Biochemist: The target is a Colicin D immunity protein domain-containing protein from Actinomycetes.

Target sequence: MYDQRLLAAAQRILDGDDSANAVSALEGVLLDDYPDDERFDDLLEAVTLYAPGMRSPYIGRAEIRDAVRQALNAVDPDQ

Starting minibinder: SVLREIYEEYVAEIRRNPKRASRIYIAFLRELKLALEALIAAGFAEEGIEEFEELKSRGKEVLDRAR

Predicted starting complex, target first:
């Protein structure tokens, strides 16, 4: 099903906290609880490239929220 | 180039251990990003970004094939 720690870290970002601490917490959950889980490759890539205010090839706040949203859809119990 | 060397090591590593493909790919992206940051600081932003985008795209194709 889904992990409460993953949901809490992801929802924090969707609620508007896209600080470095919030994104790092999400990364930590993914690396600790879901190592080598291909469902999260795109989200981990987004976390790696996240640098709001920077130019290409970095990503900003809208992109990190979209990546979180897409990853949560991938783990939705009803798919 | 440094970016290409990072890419070639990634290709070799993912071939040796495809079961860890996701973590190998993310480590590759981190190394590529650090090298790009160094190129940007040295004044080679345009060239660095172009090569970074090319090698990231090729690296993603390698990841997809490893599965």
């Amino acid at each position: 099903m889904y992990d409460q720690r993953l949901l809490a870290a992801a929802q924090r970002i969707l609620d508007g906290d896209d600080s470095a601490n919030a994104v790092s917490a999400l990364e930590g959950v993914l690396l600790d609880d879901y190592p080598d889980d291909e469902r999260f490759d795109d989200l981990l890539e987004a976390v790696t490239l996240y640098a709001p205010g920077m130019r290409s090839p970095y990503i900003g706040r809208a992109e990190i929220r979209d990546a979180v949203r897409q990853a949560l859809n991938a783990v939705d119990p009803d798919q | 180039s440094v970016l290409r060397e990072i890419y070639e090591e990634y290709v070799a590593e993912i071939r040796r251990n495809p079961k860890r493909a996701s973590r190998i790919y993310i480590a590759f992206l981190r190394e590529l990003k650090l090298a790009l940051e160094a190129l940007i600081a040295a004044g080679f932003a345009e060239e660095g970004i172009e090569e970074f985008e090319e090698l990231k795209s090729r690296g993603k194709e390698v990841l997809d094939r490893a599965r």

Structural biologist: Every structure and outcome we discuss is a computed prediction, not a measurement.

Biochemist: Binder Arg20 grazes target Asp36, and binder Arg23 forms a salt bridge with it. Does R20H with R23N improve binding, or is it a liability?

Structural biologist: Neither; it's predicted to be neutral, so the starting design remains the parent. Both new residues hydrogen-bond to that aspartate, perhaps compensating for the salt bridge.

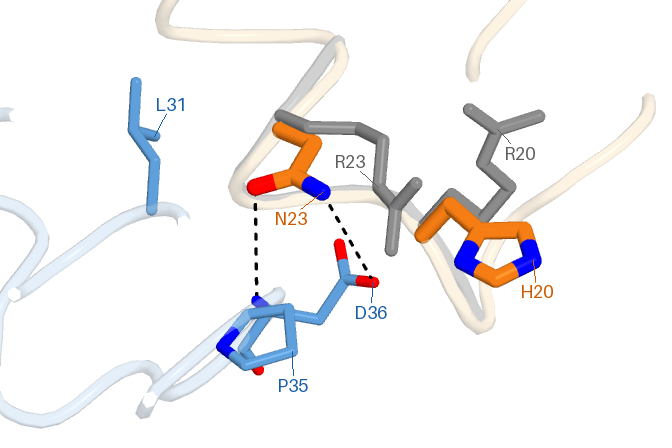
R20H and R23N near target Asp36, with old side chains gray, new ones orange and target residues blue. Here and below, any dashes link polar atoms that lie close in one sampled model; the text follows the consensus of the predictions, so the two can differ.

Biochemist: Binder Leu29 rests against target Glu45, and binder Ala45 brushes target Arg55. How would L29A with A45F change engagement?

Structural biologist: It greatly weakens predicted engagement. No reliable binding arrangement emerges, so contacts cannot explain why.

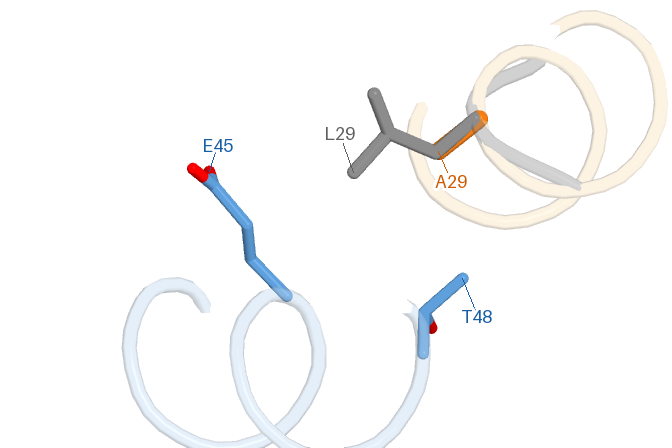
L29A overlaid on the parent's pose, near target Glu45 and Thr48.

Biochemist: Binder Ser22 contacts target Asp36 and Asp41; binder Lys33 meets target Tyr58 and hydrogen-bonds to the Thr48 backbone. Tell me if S22K with K33I compromises binding.

Structural biologist: Yes, predicted binding is compromised. Binder Lys22 pairs with target Asp41, but binder Ile33 only packs. Losing the backbone hydrogen bond, along with polar contacts elsewhere, may outweigh the gain.

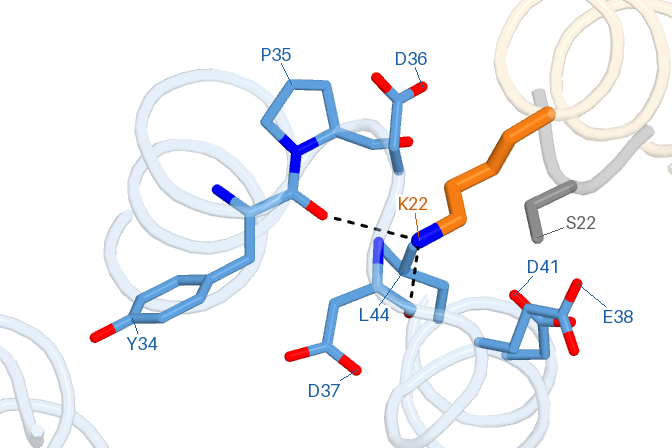
S22K near target Asp36, Asp37, Asp41 and Leu44.

Biochemist: Binder Lys33 holds the target's Thr48 backbone, and binder Glu53 hydrogen-bonds to target Ser56. What consequence does K33R with E53K have?

Structural biologist: Predicted binding becomes stronger, making this candidate the parent. The arginine bonds to the backbones of both target Thr48 and Tyr50, plausibly because its guanidinium offers more donors. The lysine keeps target Ser56 and adds packing against Pro57. Either could contribute.

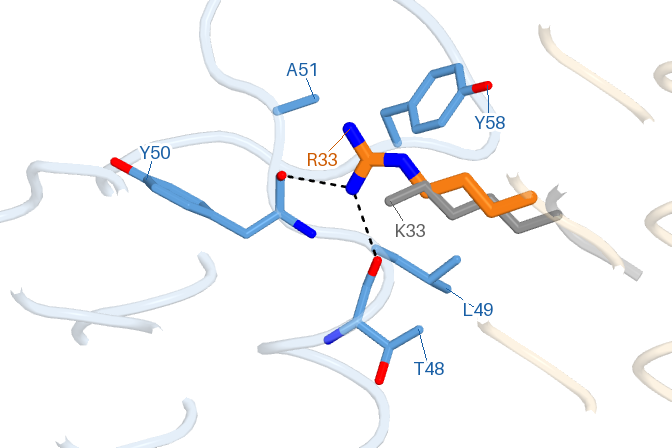
K33R near target Thr48, Tyr50 and Tyr58.

Biochemist: Binder Glu9 has no lasting contact, and binder Glu37 skims target Tyr58. What does E9K with E37D do?

Structural biologist: It strengthens predicted binding, and both substitutions carry forward. The shorter aspartate hydrogen-bonds to target Tyr58, while binder Leu36 and Ile40 settle against the ring. Binder Lys9 stays uninvolved, though its charge might suit this acidic target.

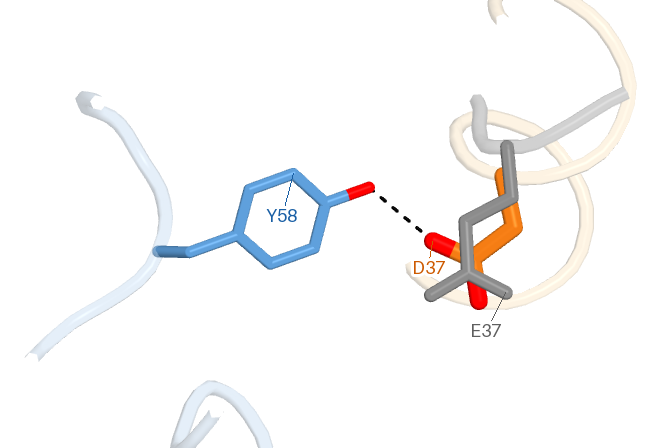
E37D beside target Tyr58.

Biochemist: Binder Arg33 grips the target backbone, and binder Leu36 covers target Pro57 and Tyr58. Weaker or stronger with R33I and L36V?

Structural biologist: Much weaker, by prediction. Isoleucine contacts both rings but loses the backbone bonds, and valine hardly reaches target Pro57. Both losses probably matter.

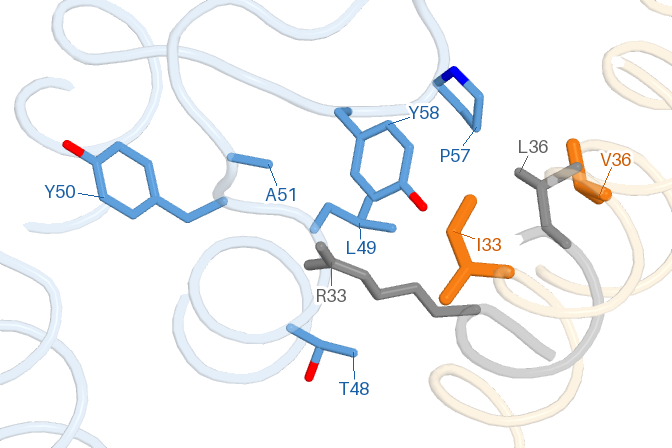
R33I and L36V near target Thr48, Tyr50, Pro57 and Tyr58.

Biochemist: Binder Arg20 grazes target Asp36, and binder Tyr25 hydrogen-bonds to target Glu45. Is R20Y with Y25R an improvement or a liability?

Structural biologist: Neither in the predictions, so the parent stays. Binder Tyr20 remains peripheral. Binder Arg25 forms a salt bridge with target Glu45, possibly offset by binder Lys60 losing its bridge to target Asp42.

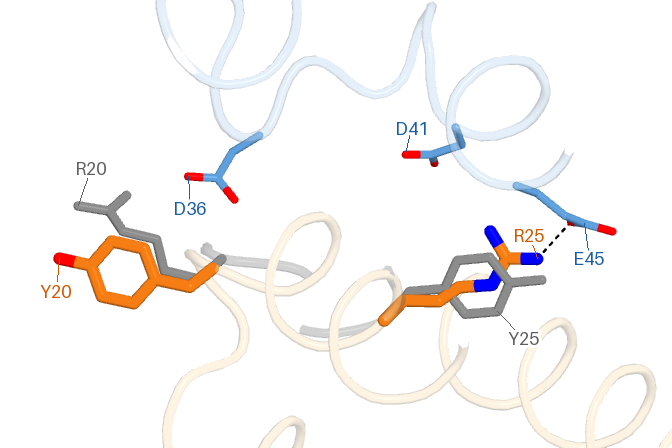
R20Y and Y25R near target Asp36, Asp41 and Glu45.

Biochemist: Binder Leu29 leans on target Glu45, and binder Phe52 on target Leu49 and Pro57. How would L29A with F52Q change engagement?

Structural biologist: Modelled engagement weakens sharply. Alanine contacts target Thr48 instead, and glutamine scarcely reaches the phenylalanine's partners. Lost hydrophobic bulk is the likely cause, though neither substitution is tested alone.

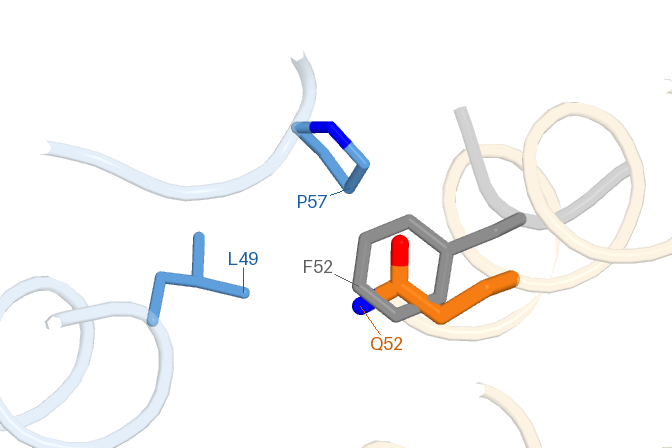
F52Q beside target Leu49 and Pro57.

Biochemist: Binder Arg30 pairs with target Glu27, and binder Ile49 lies against target Arg55 and Pro57. Tell me if R30L with I49N compromises binding.

Structural biologist: Yes, predicted binding suffers badly. Leucine cannot form the salt bridge, and asparagine loses hold of the target loop. Either loss could be responsible.

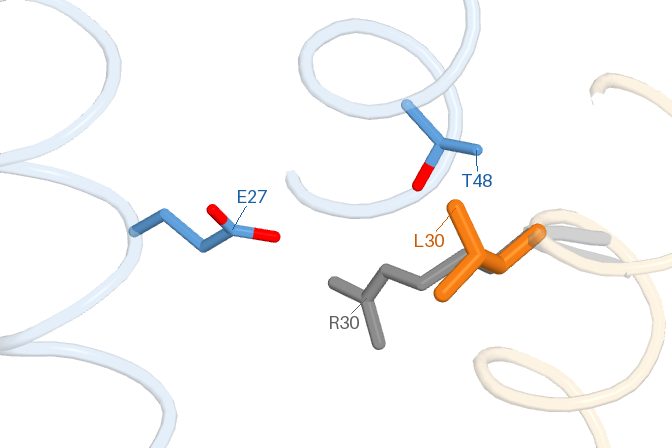
R30L near target Glu27 and Thr48.

Biochemist: Binder Ile49 sits on that loop, while binder Leu63 just reaches target Asp41. What consequence does I49D with L63K have?

Structural biologist: Predicted binding becomes weaker. Lysine gains a salt bridge to target Asp41, but binder Asp49 makes no stable contact, suggesting that position needs a nonpolar side chain.

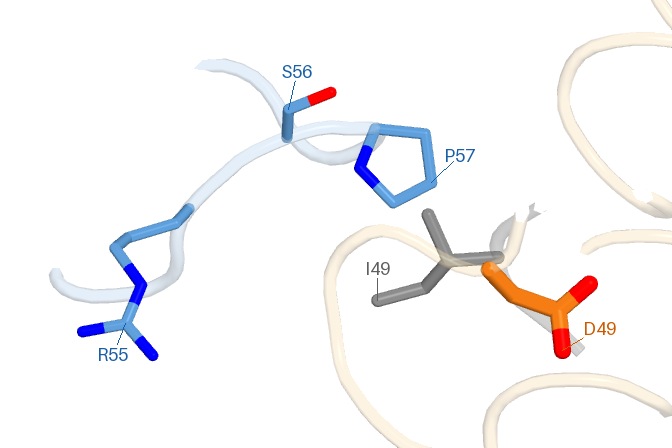
I49D near target Arg55, Ser56 and Pro57.

Biochemist: Binder Lys19 brushes target Asp36, and binder Arg67 bridges target Glu38 and Asp41. What does K19Y with R67Y do?

Structural biologist: It weakens predicted binding. Binder Tyr19 finds no partner, and binder Tyr67 only packs against target Glu38. Removing positive charges may hurt, as may the polar contacts lost by binder Tyr25 and Lys60.

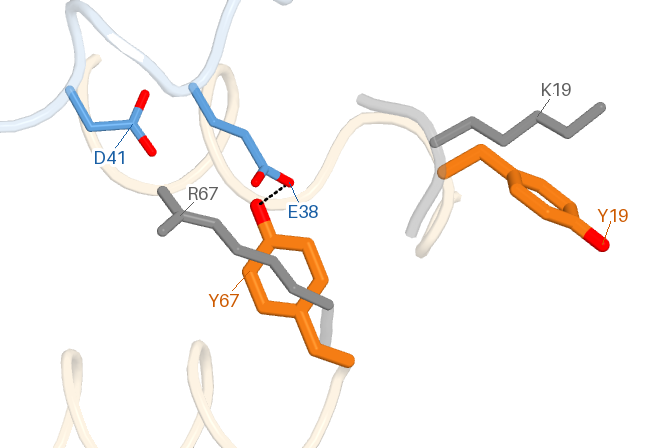
K19Y and R67Y, with target Glu38 and Asp41.

Biochemist: Binder Ile26 touches target Leu44, and binder Arg67 has those salt bridges. Weaker or stronger with I26H and R67L?

Structural biologist: Neither, as modelled; the parent stays. Histidine hydrogen-bonds to target Glu27 and Thr48 and packs against Leu31 and Leu44, perhaps balancing the bridges lost at binder position 67.

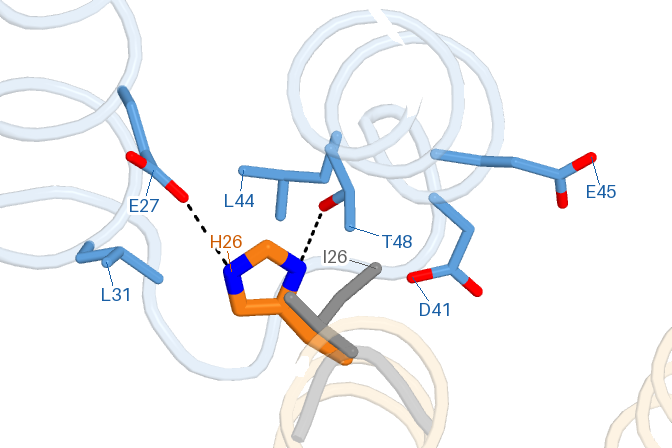
I26H among target Glu27, Leu31, Leu44 and Thr48.

Biochemist: Binder Lys19 skims target Asp36, and binder Arg33 bonds to the target backbone. Does K19R with R33S improve binding, or is it a liability?

Structural biologist: It's a predicted liability. Binder Arg19 stays marginal. Serine still contacts target Tyr58 but seems too short to reach the Thr48 and Tyr50 backbones.

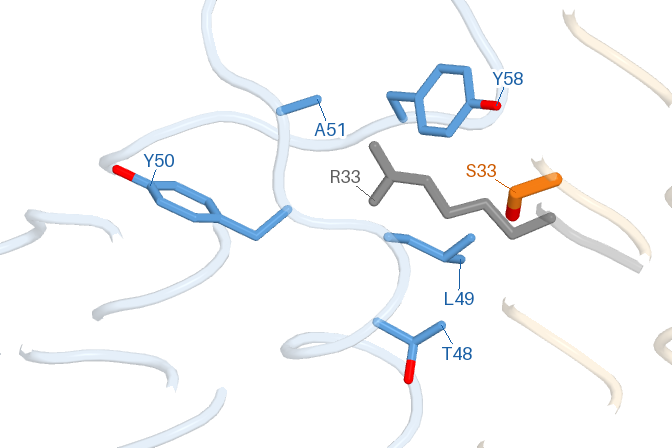
R33S near target Thr48, Tyr50 and Tyr58.

Biochemist: Binder Ile49 contacts target Arg55 and Pro57, and binder Leu63 grazes target Asp41. How would I49L with L63N change engagement?

Structural biologist: Predicted engagement is far weaker. Leucine keeps the isoleucine's partners, asparagine has none, and binder Ser22 and Arg23 lose contacts with target Asp36. The local contacts don't explain so large a drop.

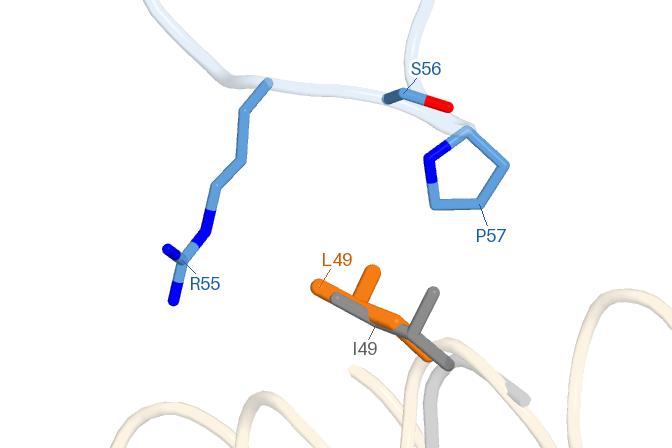
I49L beside target Arg55, Ser56 and Pro57.

Biochemist: Binder Glu31 has no regular partner, while binder Lys53 contacts target Ser56 and Pro57. Tell me if E31Q with K53E compromises binding.

Structural biologist: No, predicted binding is intact, and the parent stays. Glutamine makes no lasting contact, and glutamate only brushes the loop. Tolerating this reversal suggests K33R drives the earlier gain it shares with E53K.

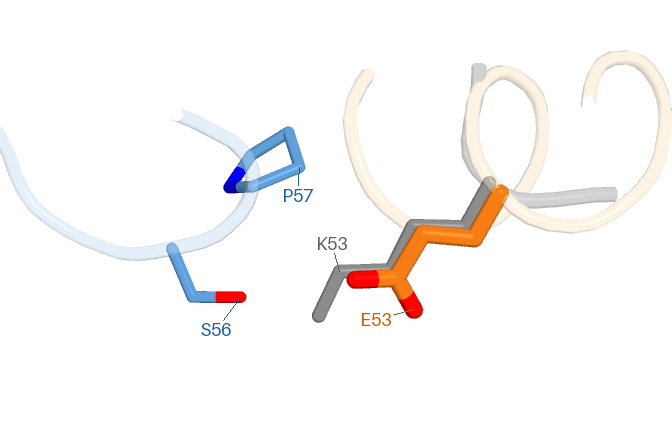
K53E near target Ser56 and Pro57.

Biochemist: Binder Arg30 pairs with target Glu27, and binder Asp64 lacks a steady contact. What consequence does R30K with D64N have?

Structural biologist: Predicted binding becomes stronger, and both are kept. Lysine retains the salt bridge and adds packing against target Thr48, while binder Lys60 regains its bridge to target Glu45. Asparagine has no partner, but removing a negative charge may help.

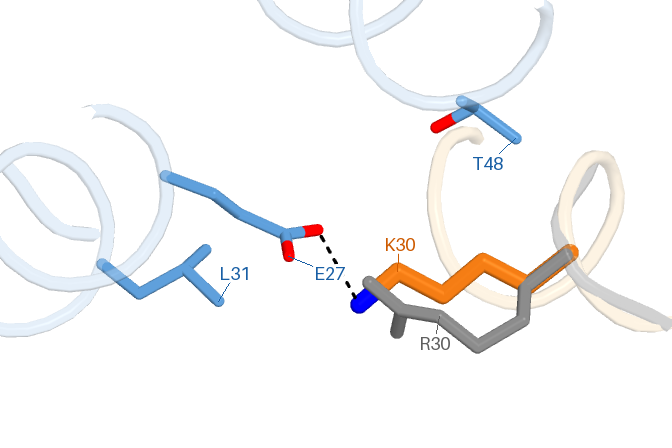
R30K near target Glu27, Leu31 and Thr48.

Biochemist: Which candidate is best overall?

Structural biologist: That one, carrying E9K, R30K, K33R, E37D, E53K and D64N. Its predicted binding is far better than the starting design's, with a confidently modelled interface.

Final sequence: SVLREIYEKYVAEIRRNPKRASRIYIAFLKELRLALDALIAAGFAEEGIEEFKELKSRGKEVLNRAR

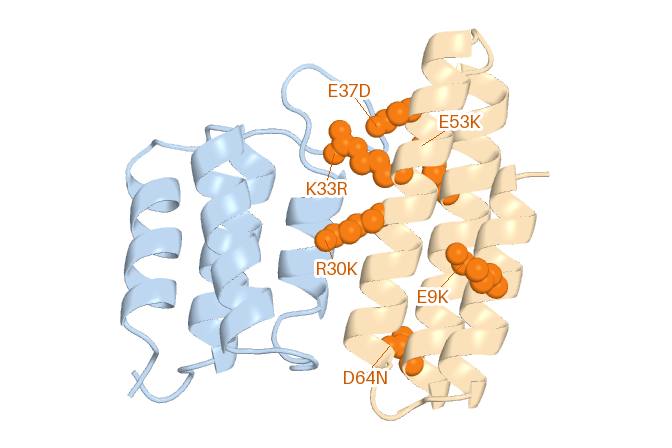
The final complex, with the target pale blue, the binder pale orange and substituted side chains as orange spheres.

Biochemist: What does this target want from a binder?

Structural biologist: The predictions favor positive side chains facing its acids: binder Arg23 at target Asp36, Lys30 at target Glu27, Lys56 and Lys60 at target Glu45, and Arg67 at target Glu38 and Asp41. They also favor binder Arg33 reaching the target backbone and binder Asp37 bonding to target Tyr58.

Hydrophobic support comes from binder Leu29 against target Glu45, and binder Leu36, Ile40, Ile49 and Phe52 around target Pro57 and Tyr58. Avoid isoleucine or serine at binder position 33, shrinking binder Leu29, Leu36 or Phe52, and replacing binder Ile49. Each accompanies weaker predicted binding, though always alongside a second substitution.